The target is a bacterial cold shock domain-containing protein.

Target sequence: MPHPGRERGLVKWFDRRKHYGFIVRAGKPEIYVHRSAIQGQRLPRPGDLVEFSVEESARGPAAVEVSLIATGAEAAA

Starting antibody Fv, numbered sequentially along each chain: VH: QVQLQQWGAGLLKPSETLSLTCGVYGESFSDQVFSWVRQPPGKRLEWIGEINDEGETNYHPSLKSRVTISLDMSKNQFSLNLTSVTAADTAVYFCARPFDFDSDKDSPWGQGTLVTVSS VL: DIQMTQSPSFVSASVGDRVTITCRASQGIDRALAWYQQKPGKAPKLVIYAASRLQSGVPSRFSGSGSGTEFTLTISSLQPEDFATYYCQHHFDTGSFGQGTKLEIK

In silico complex, binder last:
């Protein structure tokens, strides 16, 4: 299998107190994301469109190198 | 560049309440998390807790019953209250943004405040 | 509560030496680990974040590695300004620190 490309998904929720959340993927199970895997200053919010790679973690598959593509408002437009 | 400055009383008697304030300069609280950390003389750094820009807090379990961290967005400040102090609370207290996931961001710490609880 | 254990507690080393410090978490923390340098009377300074990413302005002789429960900080060629105490900290759910490693001049 070729190297998997980056995936895209929508942030479902992110618990800013507990530092983790989940991203909804089309046709795949939701994927775990920890704050430490998120690039940039902005904390994830529901509806944000993000791009990420997938890696195994202590809690199963996890999104890593997560970057913001568009905020929820920008994606809705 | 972001700077943190802190102030508050440094000499307390047992049972008093420790109260420190940290001012954030050069950047707003938006989408940020700030922390309080302390260090007893000659000992390890000890994380007290954190607060985000929505006022949500997370505290170390050993201190949770005595600690309150508060946010004042209009003054760009956050504070630490620690009730019922004892000699074990003697430490240098720091406010900080000690962890940032963006490699181009500062990780600023306040200058530190020595708080001494008399015997 | 996730406990962080550093080893060794003390390192005696000379300028030019390669130094490695280990930090272990009591449970998996993915890459949610930072390394700090602290000199006496000063606030800590971030060196490594997200286990392996070098903080801006920190010399490239510093590097970090690991994920899960075991992490290392390496200084490839020790300089006089590197003598300090080093702390690891997780940010997985709280922000607990390791007990520190004091790096002293031999």
């Amino acid at each position: 299998m070729p190297h998997p490309g980056r995936e895209r998904g929508l942030v479902k929720w992110f618990d800013r107190r507990k530092h983790y959340g989940f991203i909804v993927r089309a046709g795949k199970p939701e994927i775990y994301v920890h704050r430490s895997a998120i690039q940039g200053q902005r904390l994830p919010r529901p509806g944000d469109l993000v791009e990420f790679s997938v890696e195994e973690s202590a809690r199963g598959p996890a999104a890593v190198e997560v970057s913001l593509i568009a905020t929820g408002a920008e994606a809705a437009a | 560049q972001v700077q943190l400055q802190q102030w508050g009383a440094g000499l307390l008697k047992p049972s008093e309440t420790l109260s420190l304030t940290c001012g954030v300069y050069g950047e707003s609280f938006s989408d940020q998390v700030f922390s309080w950390v302390r260090q007893p003389p000659g000992k390890r750094l000890e994380w007290i807790g954190e607060i985000n820009d929505e006022g949500e807090t997370n505290y170390h379990p050993s201190l949770k019953s005595r600690v309150t961290i508060s946010l004042d967005m209009s003054k760009n400040q956050f504070s630490l209250n620690l009730t019922s102090v004892t000699a074990a609370d003697t430490a240098v207290y720091f406010c900080a943004r000690p962890f940032d996931f963006d490699s181009d961001k500062d990780s600023p710490w306040g200058q530190g405040t020595l708080v001494t609880v008399s015997s | 509560d996730i406990q962080m254990t550093q080893s060794p507690s003390f390192v005696s080393a000379s300028v030019g030496d390669r130094v490695t410090i280990t930090c272990r978490a009591s449970q998996g923390i993915d890459r949610a680990l930072a390394w700090y340098q602290q000199k006496p009377g000063k606030a800590p300074k971030l060196v490594i974040y997200a286990a392996s990413r070098l903080q801006s302005g920190v010399p490239s002789r510093f590097s970090g590695s690991g994920s899960g429960t075991e992490f290392t900080l390496t200084i490839s060629s020790l300089q006089p300004e590197d003598f300090a105490t080093y702390y690891c900290q997780h940010h997985f759910d709280t922000g607990s620190f390791g007990q520190g490693t004091k790096l002293e001049i031999k």

All structures and binding outcomes here are computational estimates, and none has been measured.

What happens to binding of the target when the binder carries light G28R?

Prediction: Binding probably deteriorates. Neither the starting design nor this CDR-L1 mutant settles into a reliable pose, so no contacts explain the decline. The starting design remains the reference.

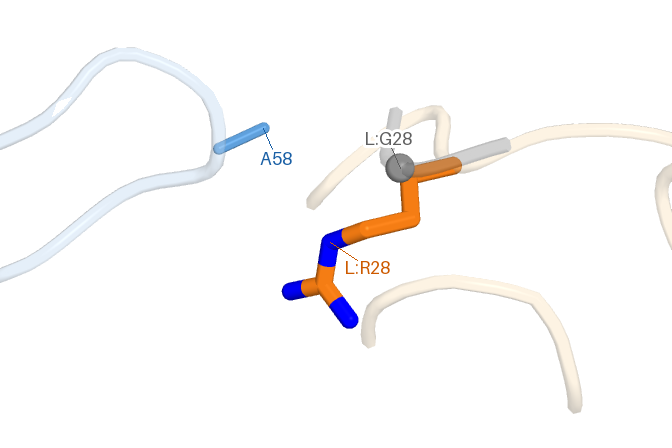
Light G28R near target A58, with the old side chain in gray, the new one in orange and target residues in blue. These views use one predicted model apiece and draw its polar contacts as dashes; the text follows the consensus of the predictions, so the two can differ.

Does heavy D31G + E50P damage binding to the target?

Prediction: It does; binding is expected to suffer. Two acidic side chains go, from CDR-H1 and CDR-H2. Glycine can loosen a backbone and proline restricts it, but without a dependable pose before or after, the cause is unclear. Both mutations are dropped.

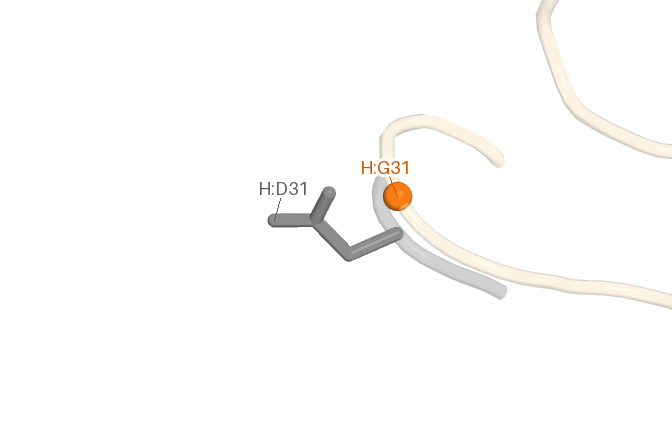
Heavy D31G, with the old binder laid onto the new pose and no target residue close enough to draw.

Is the heavy D102T version a better binder than the reference?

Prediction: No, they are about on par. The mutant does adopt a pose, with this CDR-H3 threonine resting against target Q39 and G40, but that brings no clear advantage. Heavy D102 stays.

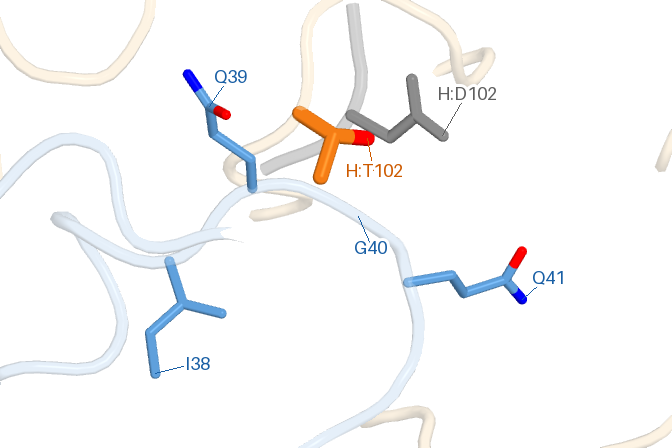
Heavy D102T with target I38, Q39, G40 and Q41.

Is light G28L affinity-enhancing, affinity-reducing or affinity-neutral?

Prediction: Affinity-enhancing. Where the reference has no settled pose, the mutant places light L28 against target A58 and makes a backbone hydrogen bond to target R59. Leucine plausibly gives this target loop a nonpolar surface to lean on, and may also steady CDR-L1. This mutant becomes the reference.

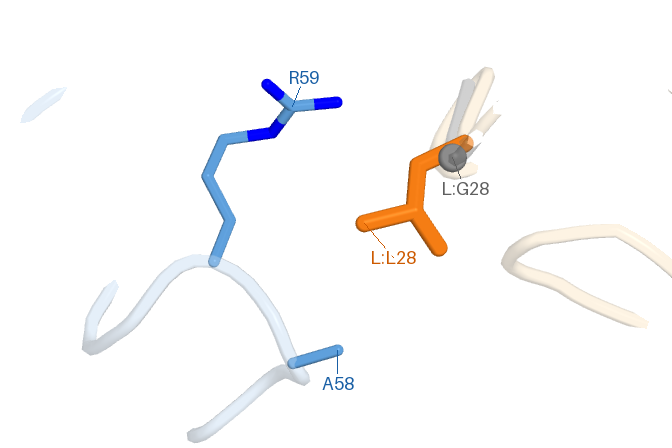
Light G28L with target A58 and R59.

If you tried light L28F, what outcome would you anticipate?

Prediction: A steep decline. The leucine's contacts with target A58 and R59 vanish as the whole pose becomes uncertain. Being hydrophobic is evidently not enough, and a rigid aromatic ring may fit this spot less well than a smaller branched chain. The leucine is kept.

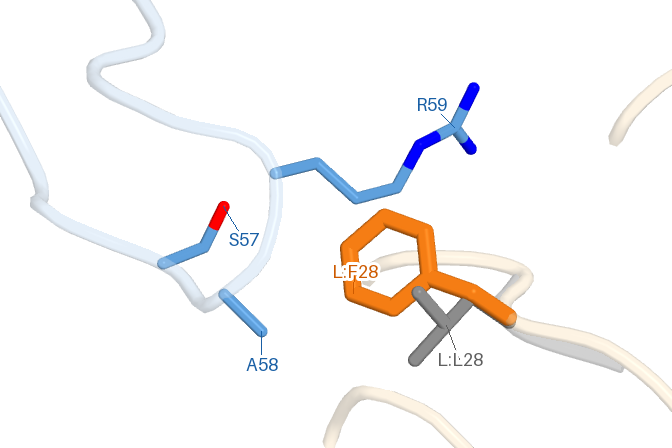
Light L28F with target S57, A58 and R59.

Does heavy V33Y + T57D leave the target bound more firmly than the reference does?

Prediction: Yes, more firmly. In CDR-H1, heavy V33 has no consistent contact, whereas the tyrosine reaches target H19, R35 and L43 and hydrogen-bonds to the backbone of target R16. In CDR-H2, heavy T57 only grazes target R17, whereas the aspartate gains a salt bridge and a backbone hydrogen bond with it.

Nearby, heavy S30 gains a backbone hydrogen bond to target Q41, and heavy D31 touches target L43 and bonds to its backbone, although heavy D100 loses its bond to target Q41. Added reach and complementary charge could both help, and their shares cannot be separated. The pair enters the reference.

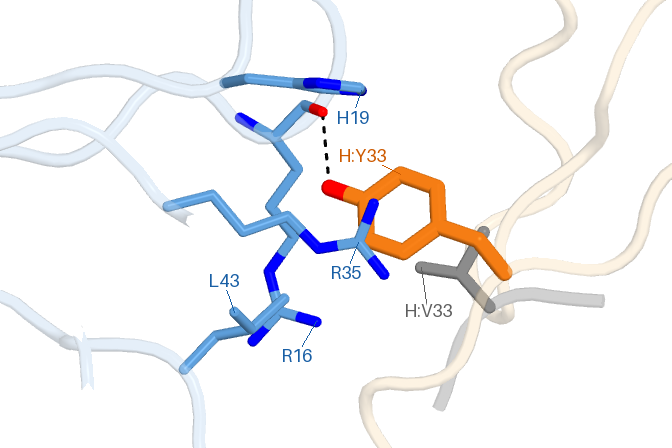
Heavy V33Y with target R16, H19, R35 and L43.

What happens to binding when the binder carries light D30F + H91N?

Prediction: Binding probably deteriorates sharply. In the reference, light D30 in CDR-L1 hydrogen-bonds to target Y32 and forms a salt bridge with target R59. Light H91 in CDR-L3 lies against target S36 and has a backbone hydrogen bond to target H19. Phenylalanine cannot replace the acid's bonds, asparagine offers less surface than histidine, and the mutant has no reliable pose. Either change could be responsible, and neither is kept.

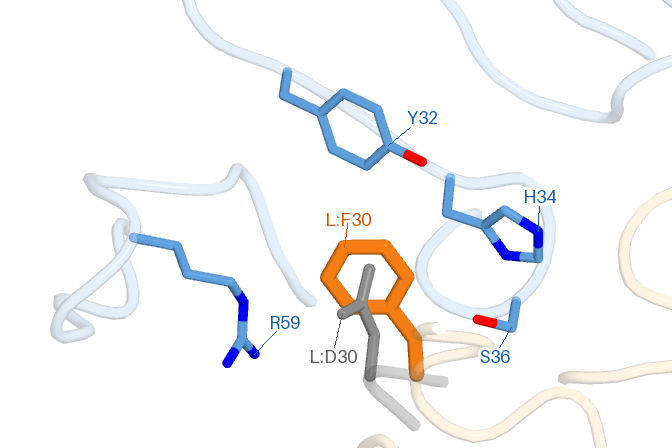
Light D30F with target Y32, H34, S36 and R59.

Does light D30F + F92W damage binding?

Prediction: It does; modelled binding suffers badly. The acid facing target Y32 and R59 is again removed. Light F92, which sits against target H34 and R59 and makes backbone hydrogen bonds to target H19 and H34, takes on a larger ring that may crowd this patch. No trustworthy pose remains to separate the two effects, and the reference stands.

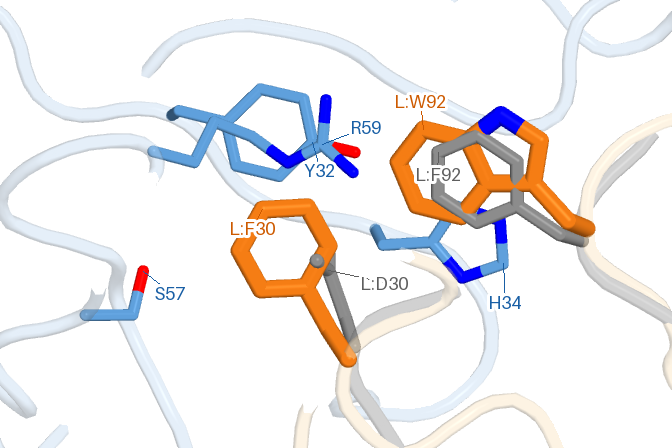
Light F92W and D30F, laid onto the earlier design's pose, with target Y32, H34, S57 and R59.

Is the heavy S30E + D31R version a better binder than the reference?

Prediction: No, it is a much poorer one. Heavy S30's backbone bond to target Q41 goes, and the glutamate finds no lasting partner. Heavy D31's salt bridges to target R16 and R45 give way to an arginine close to target R42 and R45, which share its charge. Heavy F101 also loses its backbone bond to target G40.

The arginine keeps the bond to the target L43 backbone and pairs with target D48, while heavy E54 picks up target R45, but these do not appear to compensate. Charge reversal in a basic patch is a likely cause, though it is not tested alone. The mutant is set aside.

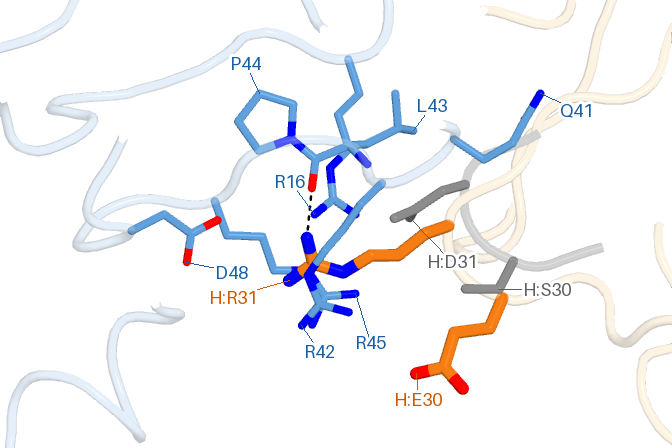
Heavy D31R and S30E with target R16, Q41, R42, L43, P44, R45 and D48.

How would you categorise the effect of light D30G + D93R on affinity?

Prediction: Strongly affinity-reducing. Glycine gives up light D30's bonds to target Y32 and R59. Light D93 in CDR-L3 only brushes target H19, but an arginine there brings positive charge toward an already basic loop. Both may contribute, and the pose becomes too uncertain to tell. Both aspartates stay.

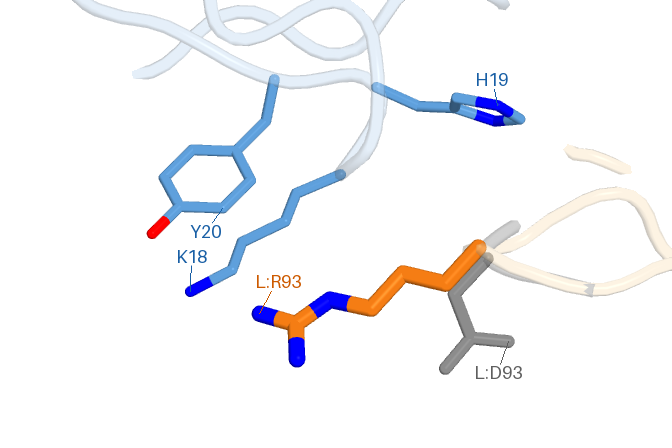
Light D93R, laid onto the earlier design's pose, with target K18, H19 and Y20.

What would you anticipate from light D30T + A32G?

Prediction: A large decline, with no dependable pose. Threonine is polar but cannot form the salt bridge to target R59, and glycine removes the methyl with which light A32 skims target H34 and S36. Every mutant lacking light D30 has fared badly, which suggests that the acid matters, although each carries a second mutation. The reference is unchanged.

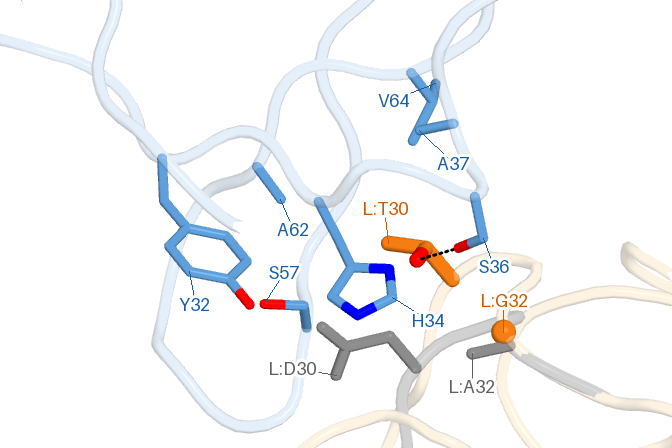
Light D30T and A32G with target Y32, H34, S36, A37, S57, A62 and V64.

Does heavy E56Q + D57E hold the target more firmly than the reference does?

Prediction: No, far less firmly. Both CDR-H2 residues meet target R17 in the reference, heavy E56 by lying against it and heavy D57 through a salt bridge and a backbone hydrogen bond. Neutralising one acid and lengthening the other looks conservative, yet the pose is no longer well defined. This arginine may need both the charge and its exact placement. Neither mutation is retained.

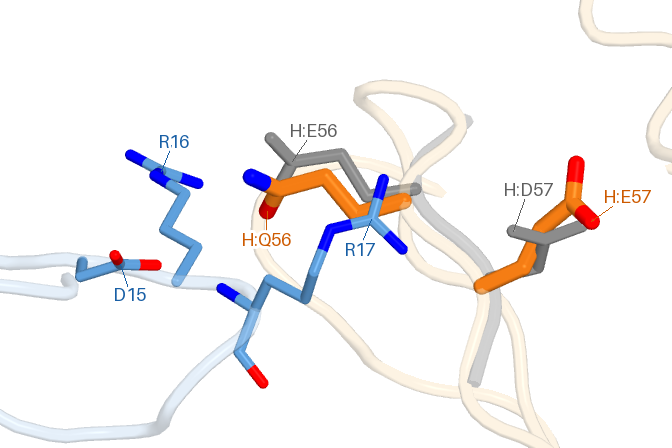
Heavy E56Q and D57E, laid onto the earlier design's pose, with target D15, R16 and R17.

What happens to binding when the binder carries light L28G?

Prediction: Binding probably drops a long way. Leucine's close contact with target A58 and R59 shrinks to a glancing one, and the backbone bond to R59 disappears. Light H91 gains contact with target H19, but heavy S30 and D31 lose their hold on target Q41 and L43. This single reversion suggests that the leucine helps seat both chains, and it stays.

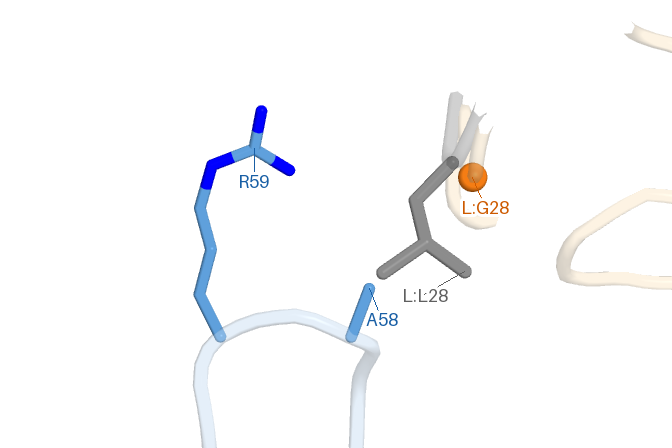
Light L28G with target A58 and R59.

Does heavy S30K + light A32L damage binding?

Prediction: It does; expected binding suffers severely. Heavy S30, whose backbone bonds to target Q41, becomes long and positive, while light A32 grows bulkier beside target H34 and S36. The leucine may not have room, but with no reliable pose, neither mutation can be singled out. Both are discarded.

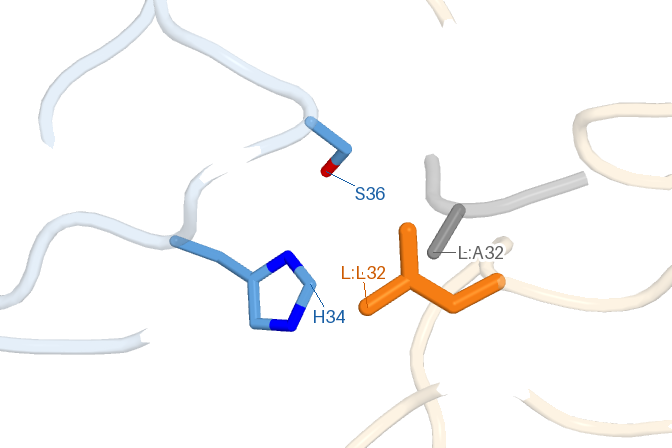
Light A32L with target H34 and S36.

Is the light L28R version a better binder than the reference?

Prediction: No, it is a poorer binder. Arginine still lies against target A58 but loses both the packing and the backbone bond with target R59, perhaps because like charges make poor neighbours. The backbone bonds from heavy S30 to target Q41 and from heavy F101 to target G40 also go. Leucine remains in the reference.

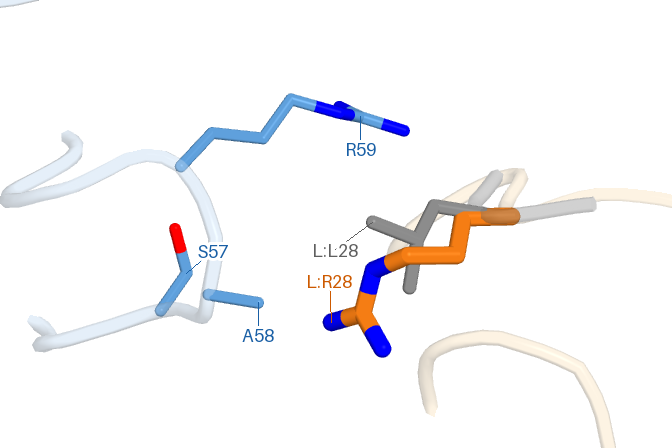
Light L28R with target S57, A58 and R59.

Is heavy Y33D + F101V affinity-enhancing, affinity-reducing or affinity-neutral?

Prediction: Affinity-reducing. The aspartate trades the tyrosine's contacts with target R16, H19, R35 and L43 for a salt bridge to R35. In CDR-H3, heavy F101 covers target R35, S36, I38 and G40 and bonds to the G40 backbone, whereas valine only just reaches R35.

Heavy D100 also pairs with target R35 and light H91 meets target H19, but heavy S30 loses target Q41 and heavy E54 no longer rests on target R16. New charge pairs apparently cannot replace the surface of two aromatic rings, so both rings stay.

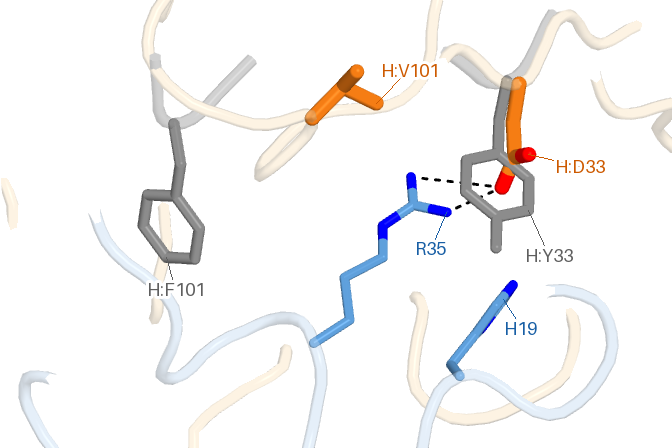
Heavy F101V and Y33D, with the old binder laid onto the new pose, alongside target H19 and R35.

If you tried heavy S30R + F101Y, what would you anticipate?

Prediction: An improvement. The tyrosine keeps the contacts with target R35 and S36 and the backbone bond to target G40, though it no longer packs against I38 or G40. Heavy Y33 gains packing against target R16. However, heavy R30 gives up the bond to target Q41 and sits near the positive target R42 and R45, and heavy D31 loses its bond to the target L43 backbone. These contacts do not readily explain the gain, and neither mutation can be credited alone. Both are carried forward.

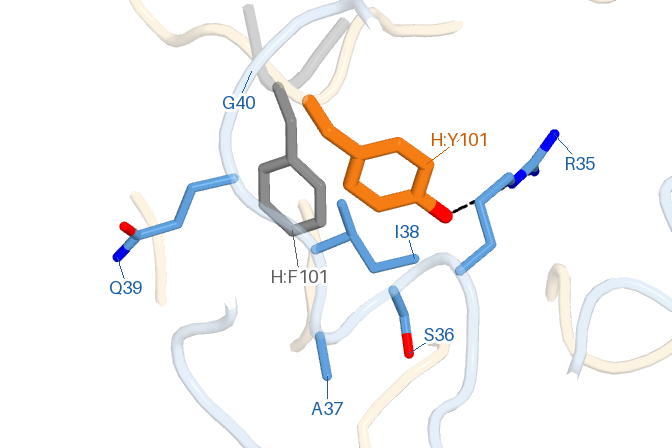
Heavy F101Y with target R35, S36, A37, I38, Q39 and G40.

The best design overall combines light G28L with heavy S30R + V33Y + T57D + F101Y. It is predicted to bind far better than the starting design, with moderate confidence in the modelled interface.

Final sequence: VH: QVQLQQWGAGLLKPSETLSLTCGVYGESFRDQYFSWVRQPPGKRLEWIGEINDEGEDNYHPSLKSRVTISLDMSKNQFSLNLTSVTAADTAVYFCARPFDYDSDKDSPWGQGTLVTVSS VL: DIQMTQSPSFVSASVGDRVTITCRASQLIDRALAWYQQKPGKAPKLVIYAASRLQSGVPSRFSGSGSGTEFTLTISSLQPEDFATYYCQHHFDTGSFGQGTKLEIK

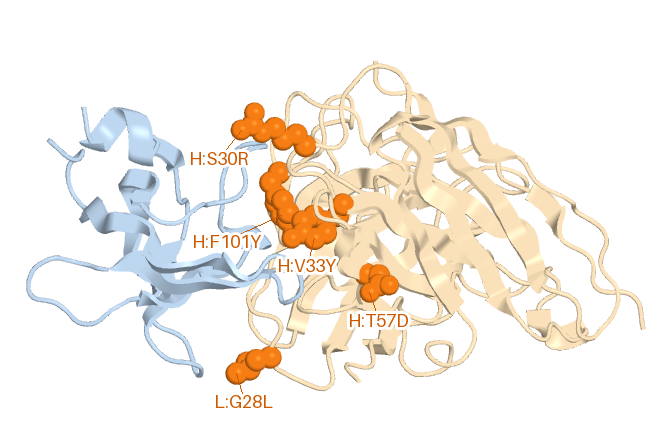
The final complex, with the target in pale blue, the binder in pale orange and side chains that differ from the start as orange spheres.

What does this target want from a binder?

The predictions favor acids placed against its arginines: heavy D31 with target R16 and R45, heavy D53 and E54 with target R16, heavy D57 with target R17, and light D30 with target R59. Basic residues have a place too, since light R31 pairs with target E55, and heavy R30 is tolerated alongside Y101 despite its positive neighbours.

They also favor shape that fits. The clearest case, tested through single mutations, is leucine at light 28 against target A58 and R59, where glycine, phenylalanine and arginine all do worse. Evidence from paired mutations supports aromatic rings at heavy 33, against target R16, H19 and L43, and at heavy 101, against target R35 and S36. Light F92 supplies another ring against target H34 and R59.

The changes to avoid, also inferred from pairs, are removing the acid at light 30, reversing the charge at heavy 31, disturbing heavy E56 and D57, resizing light A32, and shrinking the heavy-chain rings, even in exchange for a salt bridge.